# Reading a Charged Rim: A Nanobody on a RidA Family Protein

Some binding sites are mostly greasy and some are mostly charged. The site in these notes was both. Acidic side chains stood beside a few basic ones, and between them lay small patches of leucine, isoleucine, methionine and tryptophan. A binder here had to bury its greasy side chains against those patches while placing each charge beside a partner of opposite sign, and a misplaced charge could easily end up beside its own kind.

The target was a RidA family protein, and the sequence shown may be one domain of it. The binder was a nanobody, a single antibody domain that makes contact mainly through three loops, CDR1, CDR2 and CDR3. Structures and outcomes alike came from computation; no experiment has checked any of them.

Target sequence: MMERYDVGPRMSEMTVHNKVAYLSGQIPEDTSQDITGQTRQVLAEIDKLLALVASDRQHVLRAEVFLADIADFDGMNKAWDEWVVEGATPARATFEAKLAHAEWKVEIVITAAVP

Starting nanobody: QVQLQESGGGLVQAGGSLRLSCAASGTTVGRYSSGWYRQAPGKEREFVAAIFSGGATYYADSVKGRFTISRDNAKNTVYLQMNSLKPEDTAVYYCAVKQQDPDYGVPYFYWGQGTQVTVSS

Predicted structure:
């Protein structure tokens, strides 16, 4: 059974199929914060979406992190290291990319198992 | 243009209740997720509660059991019922809607101007 959450005209916020959740790219709420603050916001948003389907950060399979500036890698990792669970880290890749809005320092795409 | 207007803030004694309202225009609150955030002096803005398009809700641990988020689609309004208020709940409360922007269609957060809640001991 396929489920869709927060369905808009061009995309859904999350889809679930065969016990796998696919999140849309998550972006910062308060863009006045530095990279670490923006990353904390994005990770908290991911927690909210995962909880909606009874998943959590321990069940993240794949994480793709897009930084507006690769020099922000260490600041992003500071927030990331607070968030991940030892022994249950996801398969992660990090890239530099020009994001859809200039004030976004980070965007994260998550794929997670639904227990 | 998305516009969000909060109301219902004020001064209340500890243990009291307030109901915040967020009137929206330029968006449909039932289509996307809506939420309440708060910012105390000297702190970063923090998440309080969210309601998703399907009606599911999610709360910060600090407010679970005391606060209830709801939505009235006919009035295009999101509410936050705050019960058993504590001095630690003192903050400016902001309404937000996460929707696809009109240009790119990517998710974007739109904010109100905030309403002050002050809880006296």
């Amino acid at each position: 059974m396929m489920e869709r959450y927060d369905v808009g005209p061009r995309m859904s916020e999350m889809t679930v199929h065969n016990k796998v959740a696919y999140l849309s790219g998550q972006i910062p709420e308060d863009t006045s914060q530095d990279i670490t603050g923006q990353t904390r916001q994005v990770l908290a948003e991911i927690d909210k979406l995962l909880a909606l389907v009874a998943s959590d950060r321990q069940h993240v399979l794949r994480a793709e992190v897009f930084l507006a500036d690769i020099a922000d890698f260490d600041g992003m990792n500071k927030a990331w290291d607070e968030w991940v669970v030892e022994g249950a880290t996801p398969a992660r890749a990090t890239f530099e990319a020009k994001l859809a809005h200039a004030e976004w320092k980070v965007e994260i795409v998550i794929t997670a198992a639904v227990p | 243009q998305v516009q969000l207007q909060e109301s219902g803030g004020g001064l209340v004694q500890a243990g009291g209740s307030l109901r915040l309202s967020c009137a929206a225009s330029g968006t449909t609150v039932g289509r996307y997720s809506s939420g309440w955030y708060r910012q105390a002096p000297g702190k970063e803005r923090e998440f309080v509660a969210a309601i998703f398009s399907g009606g599911a809700t999610y709360y910060a641990d600090s407010v679970k059991g005391r606060f209830t988020i709801s939505r009235d689609n006919a009035k295009n309004t999101v509410y936050l019922q705050m019960n058993s208020l504590k001095p630690e709940d003192t903050a400016v409360y902001y309404c937000a809607v996460k929707q696809q922007d009109p240009d790119y269609g990517v998710p974007y957060f739109y904010w109100g101007q905030g309403t002050q809640v002050t809880v006296s001991s």

Residues are numbered sequentially along each chain, so the nanobody numbers do not follow the usual antibody schemes.

## The surface and the starting contacts

The target offered acids at D6, E13, E29 and E45, bases at K48 and R10, and greasy surface at M11, I27, L49, L52 and W104. In the starting model, the binder's F52 and Y58 (CDR2) lay over the helix that carries K48. Its K98 (CDR3) formed salt bridges with E13 and E45, and F109 (CDR3) covered I27, P28 and E29. Farther along CDR3, Y104, V106 and Y108 met the loop from A100 to W104.

In each round, one or two changes were made to the best design so far, called the baseline. The starting nanobody was the first baseline.

## Across D6, K48 and M11

The first round was S33→L, in CDR1. S33 touched the target only through its backbone, which hydrogen-bonded to the target's D6. Versus the baseline, S33→L was predicted to bind about equally well, so the baseline stayed. L33 kept the backbone bond, but Y37 lost its hydrogen bond to K48 and W111 lost one to the backbone of E29. The leucine side chain gained no listed contact of its own, which may be why it brought no benefit.

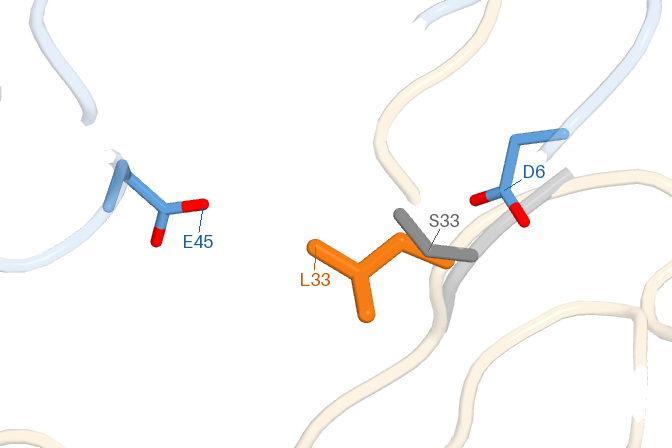
S33→L in CDR1, with D6 and E45 of the target; old side chain gray, new one orange, target residues blue. Each close-up shows one of several predicted models, with close polar atoms joined by dashes; a bond that most other predictions lack is treated as absent in the text.

Next came Y58→L, in CDR2, where Y58 lay against the target's K48 and A51. Per the model, binding after Y58→L moved downward relative to the baseline, which was kept. L58 still touched K48 but no longer A51, and two neighbors, E44 and F52, lost contacts with Q33 and K48. Leucine is smaller than tyrosine and has no ring, so it probably covered less of the helix.

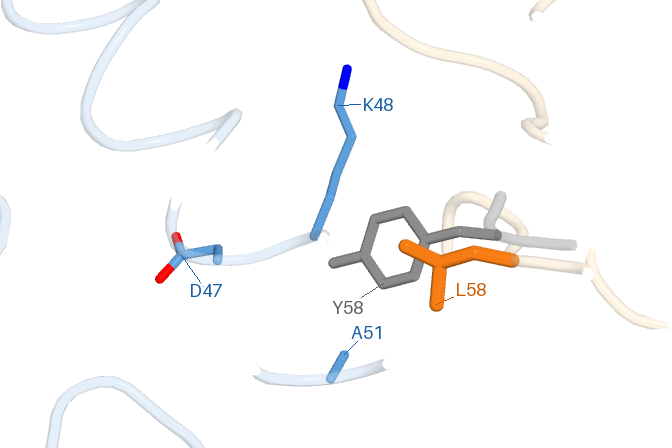
Y58→L in CDR2, with D47, K48 and A51 of the target.

The third round turned to CDR3 with P107→F. P107 sat against the target's M11. P107→F left the binder's predicted hold on the target looser than the baseline's, and the change was dropped. F107 actually reached more of the target, touching D6, M11, S12 and E13, and Y32 picked up D6 and G8. But S53 lost its backbone hydrogen bond to D6 and its packing there, and K98 lost its hydrogen bond to Q26. The larger side chain probably cost its neighbors more than it gained.

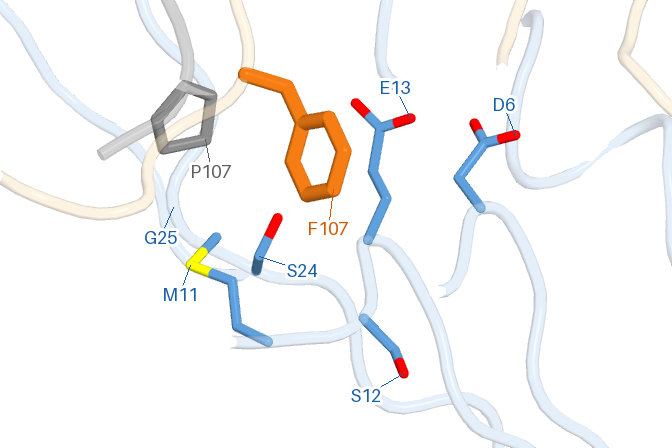
P107→F in CDR3, with D6, M11, S12, E13, S24 and G25 of the target.

## From the CDR2 patch to the R10 loop

Two changes came together in the next round, Y32→L in CDR1 plus F52→L in CDR2. Y32 made only slight contact with D6, G8 and P9, while F52 covered K48 and L52. Versus the baseline, Y32→L + F52→L was predicted to bind worse, and the baseline held. L32 settled against D6, but L52 no longer reached K48. The backbone bond from S33 to D6 and the hydrogen bond from Y37 to K48 also went, though Y58 gained one to the backbone of K48. The loss of two aromatic rings is a plausible cause, but this round could not say which one mattered.

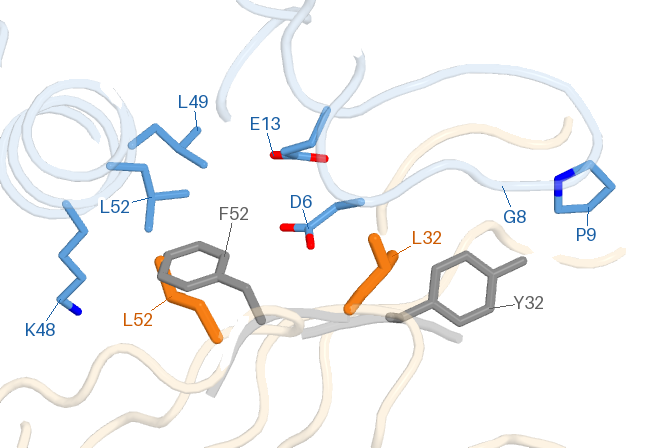
Y32→L and F52→L, with D6, G8, P9, E13, K48, L49 and L52 of the target.

G105→Y followed, in CDR3. G105, with no side chain, only grazed the target's R10 and M11. Per the model, binding after G105→Y moved downward relative to the baseline, which stayed in place. Y105 rested on R10, but the neighboring Y104 lost its backbone hydrogen bond to R10, and Y108 lost its packing on E103. Adding bulk where there had been none probably disturbed the loop around it.

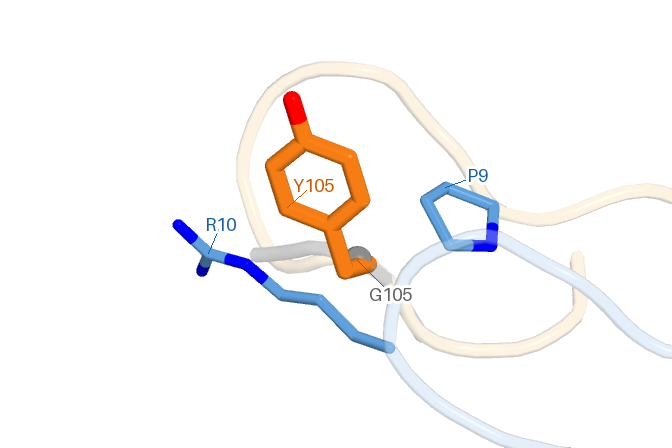
G105→Y in CDR3, with P9 and R10 of the target.

F52 was then changed alone, F52→E, swapping a greasy ring for a negative charge over K48 and L52. F52→E left the binder's predicted hold far looser than the baseline's, and it was not kept. No salt bridge with K48 appeared. Instead E52 sat near D6, an acid like itself, and the backbone bonds from S33 and S53 to D6 were lost, as was Y37's hydrogen bond to K48. Repulsion between the two acids, added to the loss of greasy contact, likely explains the size of the drop.

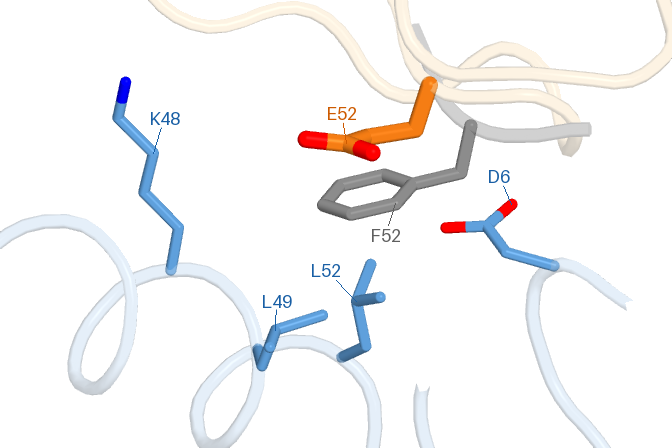
F52→E in CDR2, with D6, K48, L49 and L52 of the target.

The same swap of ring for acid was tried in CDR3 as Y104→E. Y104 hydrogen-bonded to R10 through its backbone and lay against A100. Versus the baseline, Y104→E was predicted to bind worse, so the baseline was unchanged. E104 made only slight contact with R10 and H101 and formed no salt bridge with R10. D101's hydrogen bond to H101 vanished too. A charged side chain is a poor replacement for a ring against alanine, which is probably part of the reason.

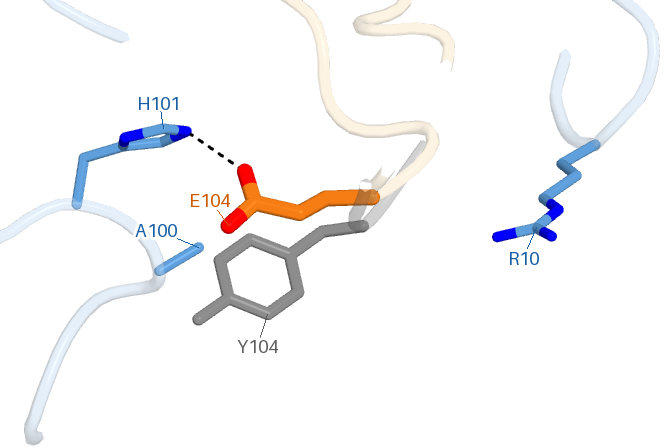
Y104→E in CDR3, with R10, A100 and H101 of the target.

## CDR1 among the charges, and H101

Back in CDR1, S33→H replaced the small serine that held D6 by its backbone alone. Per the model, binding after S33→H moved neither clearly up nor down relative to the baseline, which stayed. On paper H33 did much more: it kept the backbone bond, added hydrogen bonds to D6 and E45, and touched E13, while R31 gained a hydrogen bond to the backbone of V7. The contacts do not explain why none of this registered as a gain.

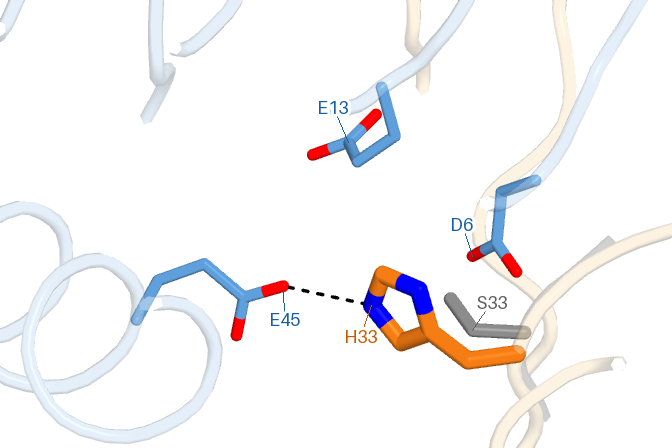
S33→H in CDR1, with D6, E13 and E45 of the target.

The next round put an acid at the same place, S33→E. The serine's backbone bond to D6 was again the contact at stake. S33→E left the binder's predicted hold on the target tighter than the baseline's, and it became the new baseline. E33 kept the backbone bond and formed a salt bridge with K48, though it also stood near E45, which shares its charge. Y32 now touched G8 as well. The salt bridge probably outweighed the repulsion.

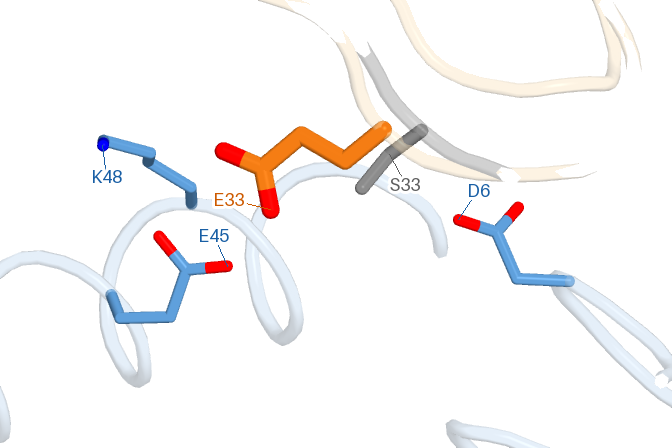
S33→E in CDR1, with D6, E45 and K48 of the target.

D101→N, in CDR3, was a subtle change, since asparagine is nearly the size of aspartate but carries no charge. D101 hydrogen-bonded to the target's H101. Versus the baseline, D101→N was predicted to bind worse, and the baseline with E33 remained. N101 only brushed H101, without the hydrogen bond, and Y104 lost its contact with A100. Losing the negative charge beside a histidine may be what hurt.

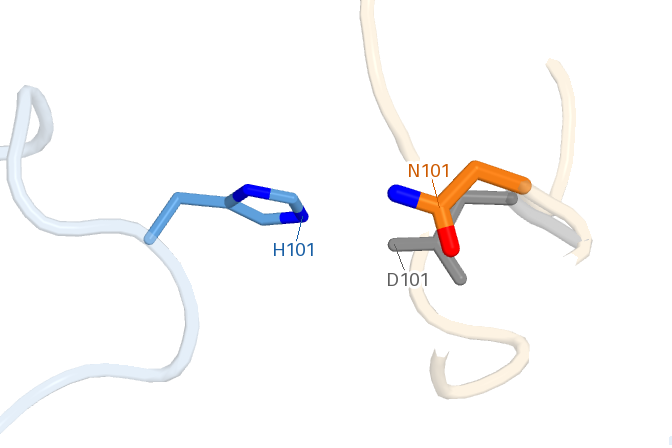
D101→N in CDR3, with H101 of the target.

## F52, F109 and the turn at G105

Two aromatic positions changed together in F52→Y + F109→L. In this baseline F52 covered K48, L49 and L52, and F109 covered I27, P28 and E29. Per the model, binding after F52→Y + F109→L moved sharply downward relative to the baseline, which was retained. Y52 lost K48, and L109 kept only E29. K98 also lost its packing on E13 and its hydrogen bond to Q26. Reduced greasy cover at both places fits the result, but the pair alone could not divide the blame.

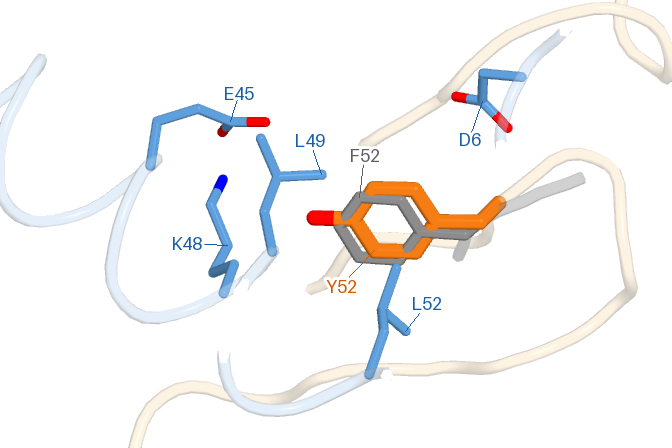
F52→Y in CDR2, with D6, E45, K48, L49 and L52 of the target.

F109 was next changed by itself, F109→H, keeping a ring but a smaller and more polar one. F109→H left the binder's predicted hold far looser than the baseline's, so it was set aside. H109 gained hydrogen bonds to E29, one through its backbone, yet no longer covered I27 or P28. Polar contact with E29 apparently did not make up for the lost greasy contact.

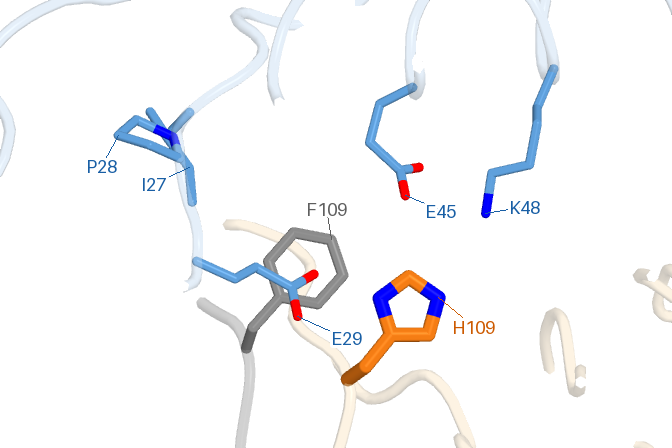
F109→H in CDR3, with I27, P28, E29, E45 and K48 of the target.

F52→L was then tested without a partner, against the ring's contacts with K48, L49 and L52. Versus the baseline, F52→L was predicted to bind worse, and F52 stayed. L52 kept K48 and L52 of the target but lost L49. Y58 gained a hydrogen bond to the backbone of K48, while E33 came near E29, another acid. Being greasy was evidently not enough here; the smaller side chain probably covered too little.

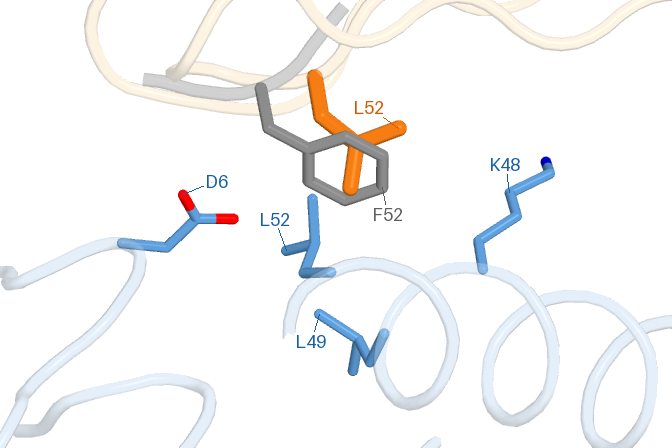
F52→L in CDR2, with D6, K48, L49 and L52 of the target.

G105→D returned to the glycine that grazed R10 and M11, this time adding a charge opposite to that of R10. Per the model, binding after G105→D moved downward relative to the baseline, which did not change. D105 did form the salt bridge with R10. Yet Y104 lost its backbone bond to R10, Q100 lost G8, and Y108 lost its packing on E103. As with tyrosine, a side chain here probably upset its neighbors, and even a well-matched charge did not repay that.

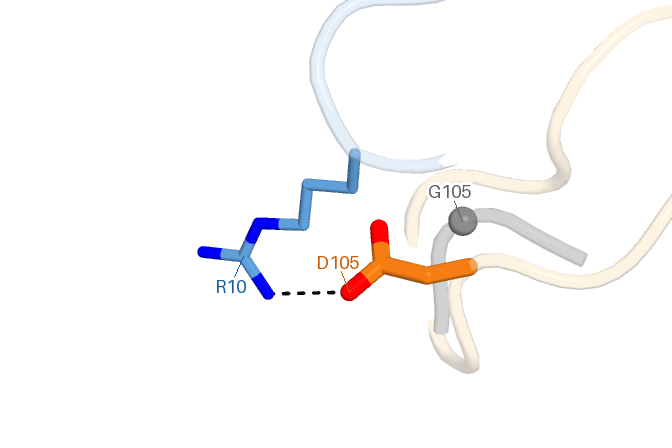
G105→D in CDR3, with R10 of the target.

F52→Y, alone this time, added just a hydroxyl to the ring over K48, L49 and L52. F52→Y left the binder's predicted hold looser than the baseline's, and the baseline stood. Y52 kept L49 and L52 but lost K48, and E33 lost its salt bridge with K48. The added polar group probably suited this greasy patch poorly.

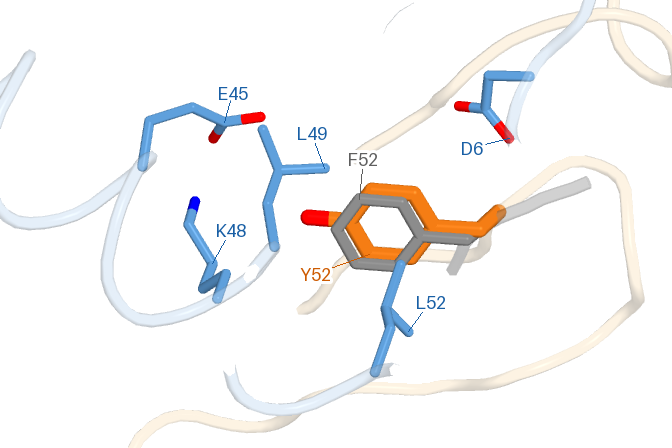
F52→Y in CDR2, with D6, E45, K48, L49 and L52 of the target.

## CDR1 and the E29 edge

Another pair followed, Y32→V in CDR1 plus F109→Y in CDR3. Y32 lay against D6 and G8, and F109 against I27, P28 and E29. Versus the baseline, Y32→V + F109→Y was predicted to bind better, and the pair was carried forward. V32 hardly touched D6, while Y109 kept all three of F109's contacts. Q100 gained R10, but E33 lost its salt bridge with K48. The contacts do not show where the gain came from, and neither change can be given the credit.

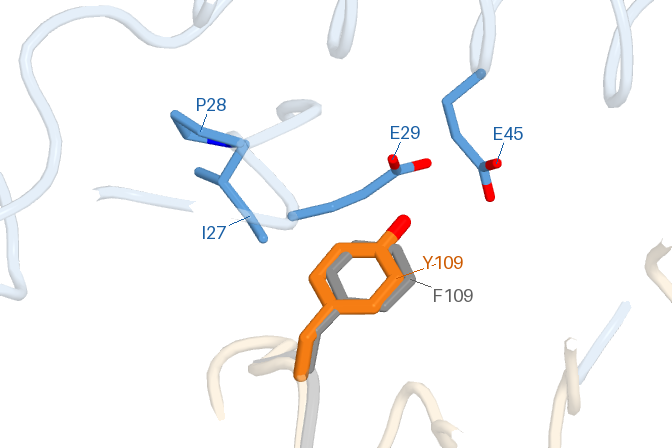
F109→Y in CDR3, with I27, P28, E29 and E45 of the target.

Y109→I tested the new tyrosine, which covered I27, P28 and E29. Per the model, binding after Y109→I moved downward relative to the baseline, so Y109 was kept. I109 still touched I27 and E29 but not P28, and E44 came near D34, which has the same charge. Isoleucine is greasy but has no ring, and it probably covered this edge less well.

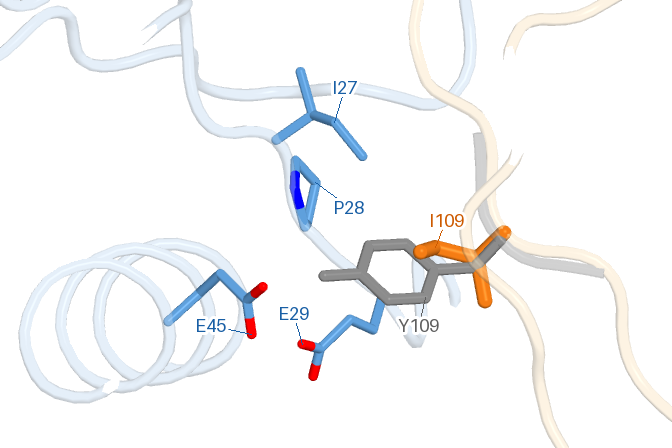
Y109→I in CDR3, with I27, P28, E29 and E45 of the target.

E33→R reversed the charge in CDR1. In this baseline E33 still held D6 by its backbone, but its side chain stood near two acids, D6 and E45, and no longer paired with K48. E33→R left the binder's predicted hold on the target tighter than the baseline's, and it became the new baseline. R33 gave up the backbone bond and formed salt bridges with E29 and E45, at the price of standing near K48. Two attractions in place of two repulsions probably account for the gain.

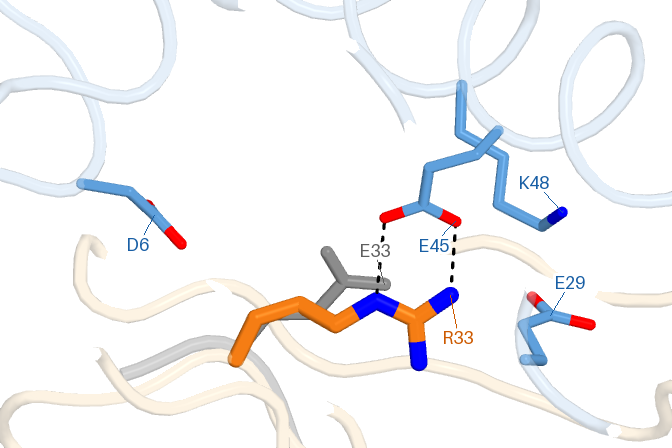
E33→R in CDR1, with D6, E29, E45 and K48 of the target.

That design was the best of the series. It differed from the starting nanobody by S33→R, Y32→V and F109→Y, its interface was modelled with confidence, and it was predicted to bind far better than the start.

Final nanobody: QVQLQESGGGLVQAGGSLRLSCAASGTTVGRVRSGWYRQAPGKEREFVAAIFSGGATYYADSVKGRFTISRDNAKNTVYLQMNSLKPEDTAVYYCAVKQQDPDYGVPYYYWGQGTQVTVSS

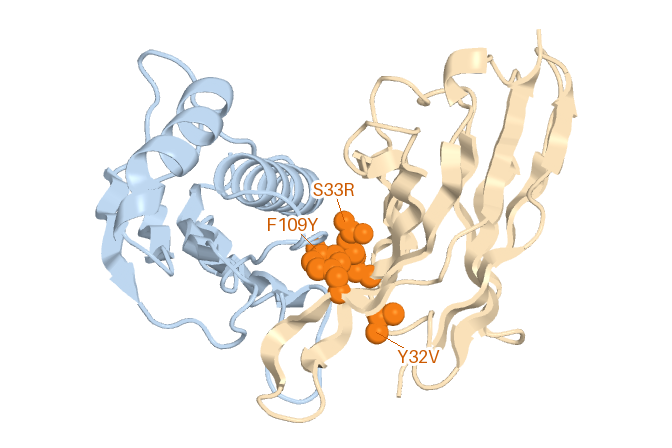
The whole final complex, target pale blue and binder pale orange, with the side chains that differ from the start as orange spheres.

## What this target wants from a binder

The predictions favored a large, greasy ring at position 52, over K48, L49 and L52. Leucine, tyrosine and glutamate all did worse there, and the acid, close to D6, did worst among the changes tried alone. Position 58 likewise favored tyrosine over leucine.

Position 109, facing I27, P28 and E29, favored a large aromatic side chain. Histidine and isoleucine each fell short when tried alone. Tyrosine arrived together with Y32→V, so its advantage over phenylalanine remains unproven, as does any benefit of valine at 32.

Position 33 sat among charges of both signs. Leucine and histidine changed little, glutamate helped when it could pair with K48, and arginine helped further by pairing with E29 and E45. The lesson is to count every charge nearby, then choose the sign that finds more partners than rivals.

In CDR3, the predictions favored leaving G105 without a side chain, P107 compact, Y104 aromatic and D101 negatively charged beside H101. K98, Q100 and Y108 kept contacts in the final model, but they were never varied, so their importance is only inferred.

What to avoid follows from this: an acid near D6, a small or polar replacement for a ring on the greasy patches, and new bulk in a CDR3 turn that already fits. A new contact, even a salt bridge, is worth having only if the neighbors keep theirs.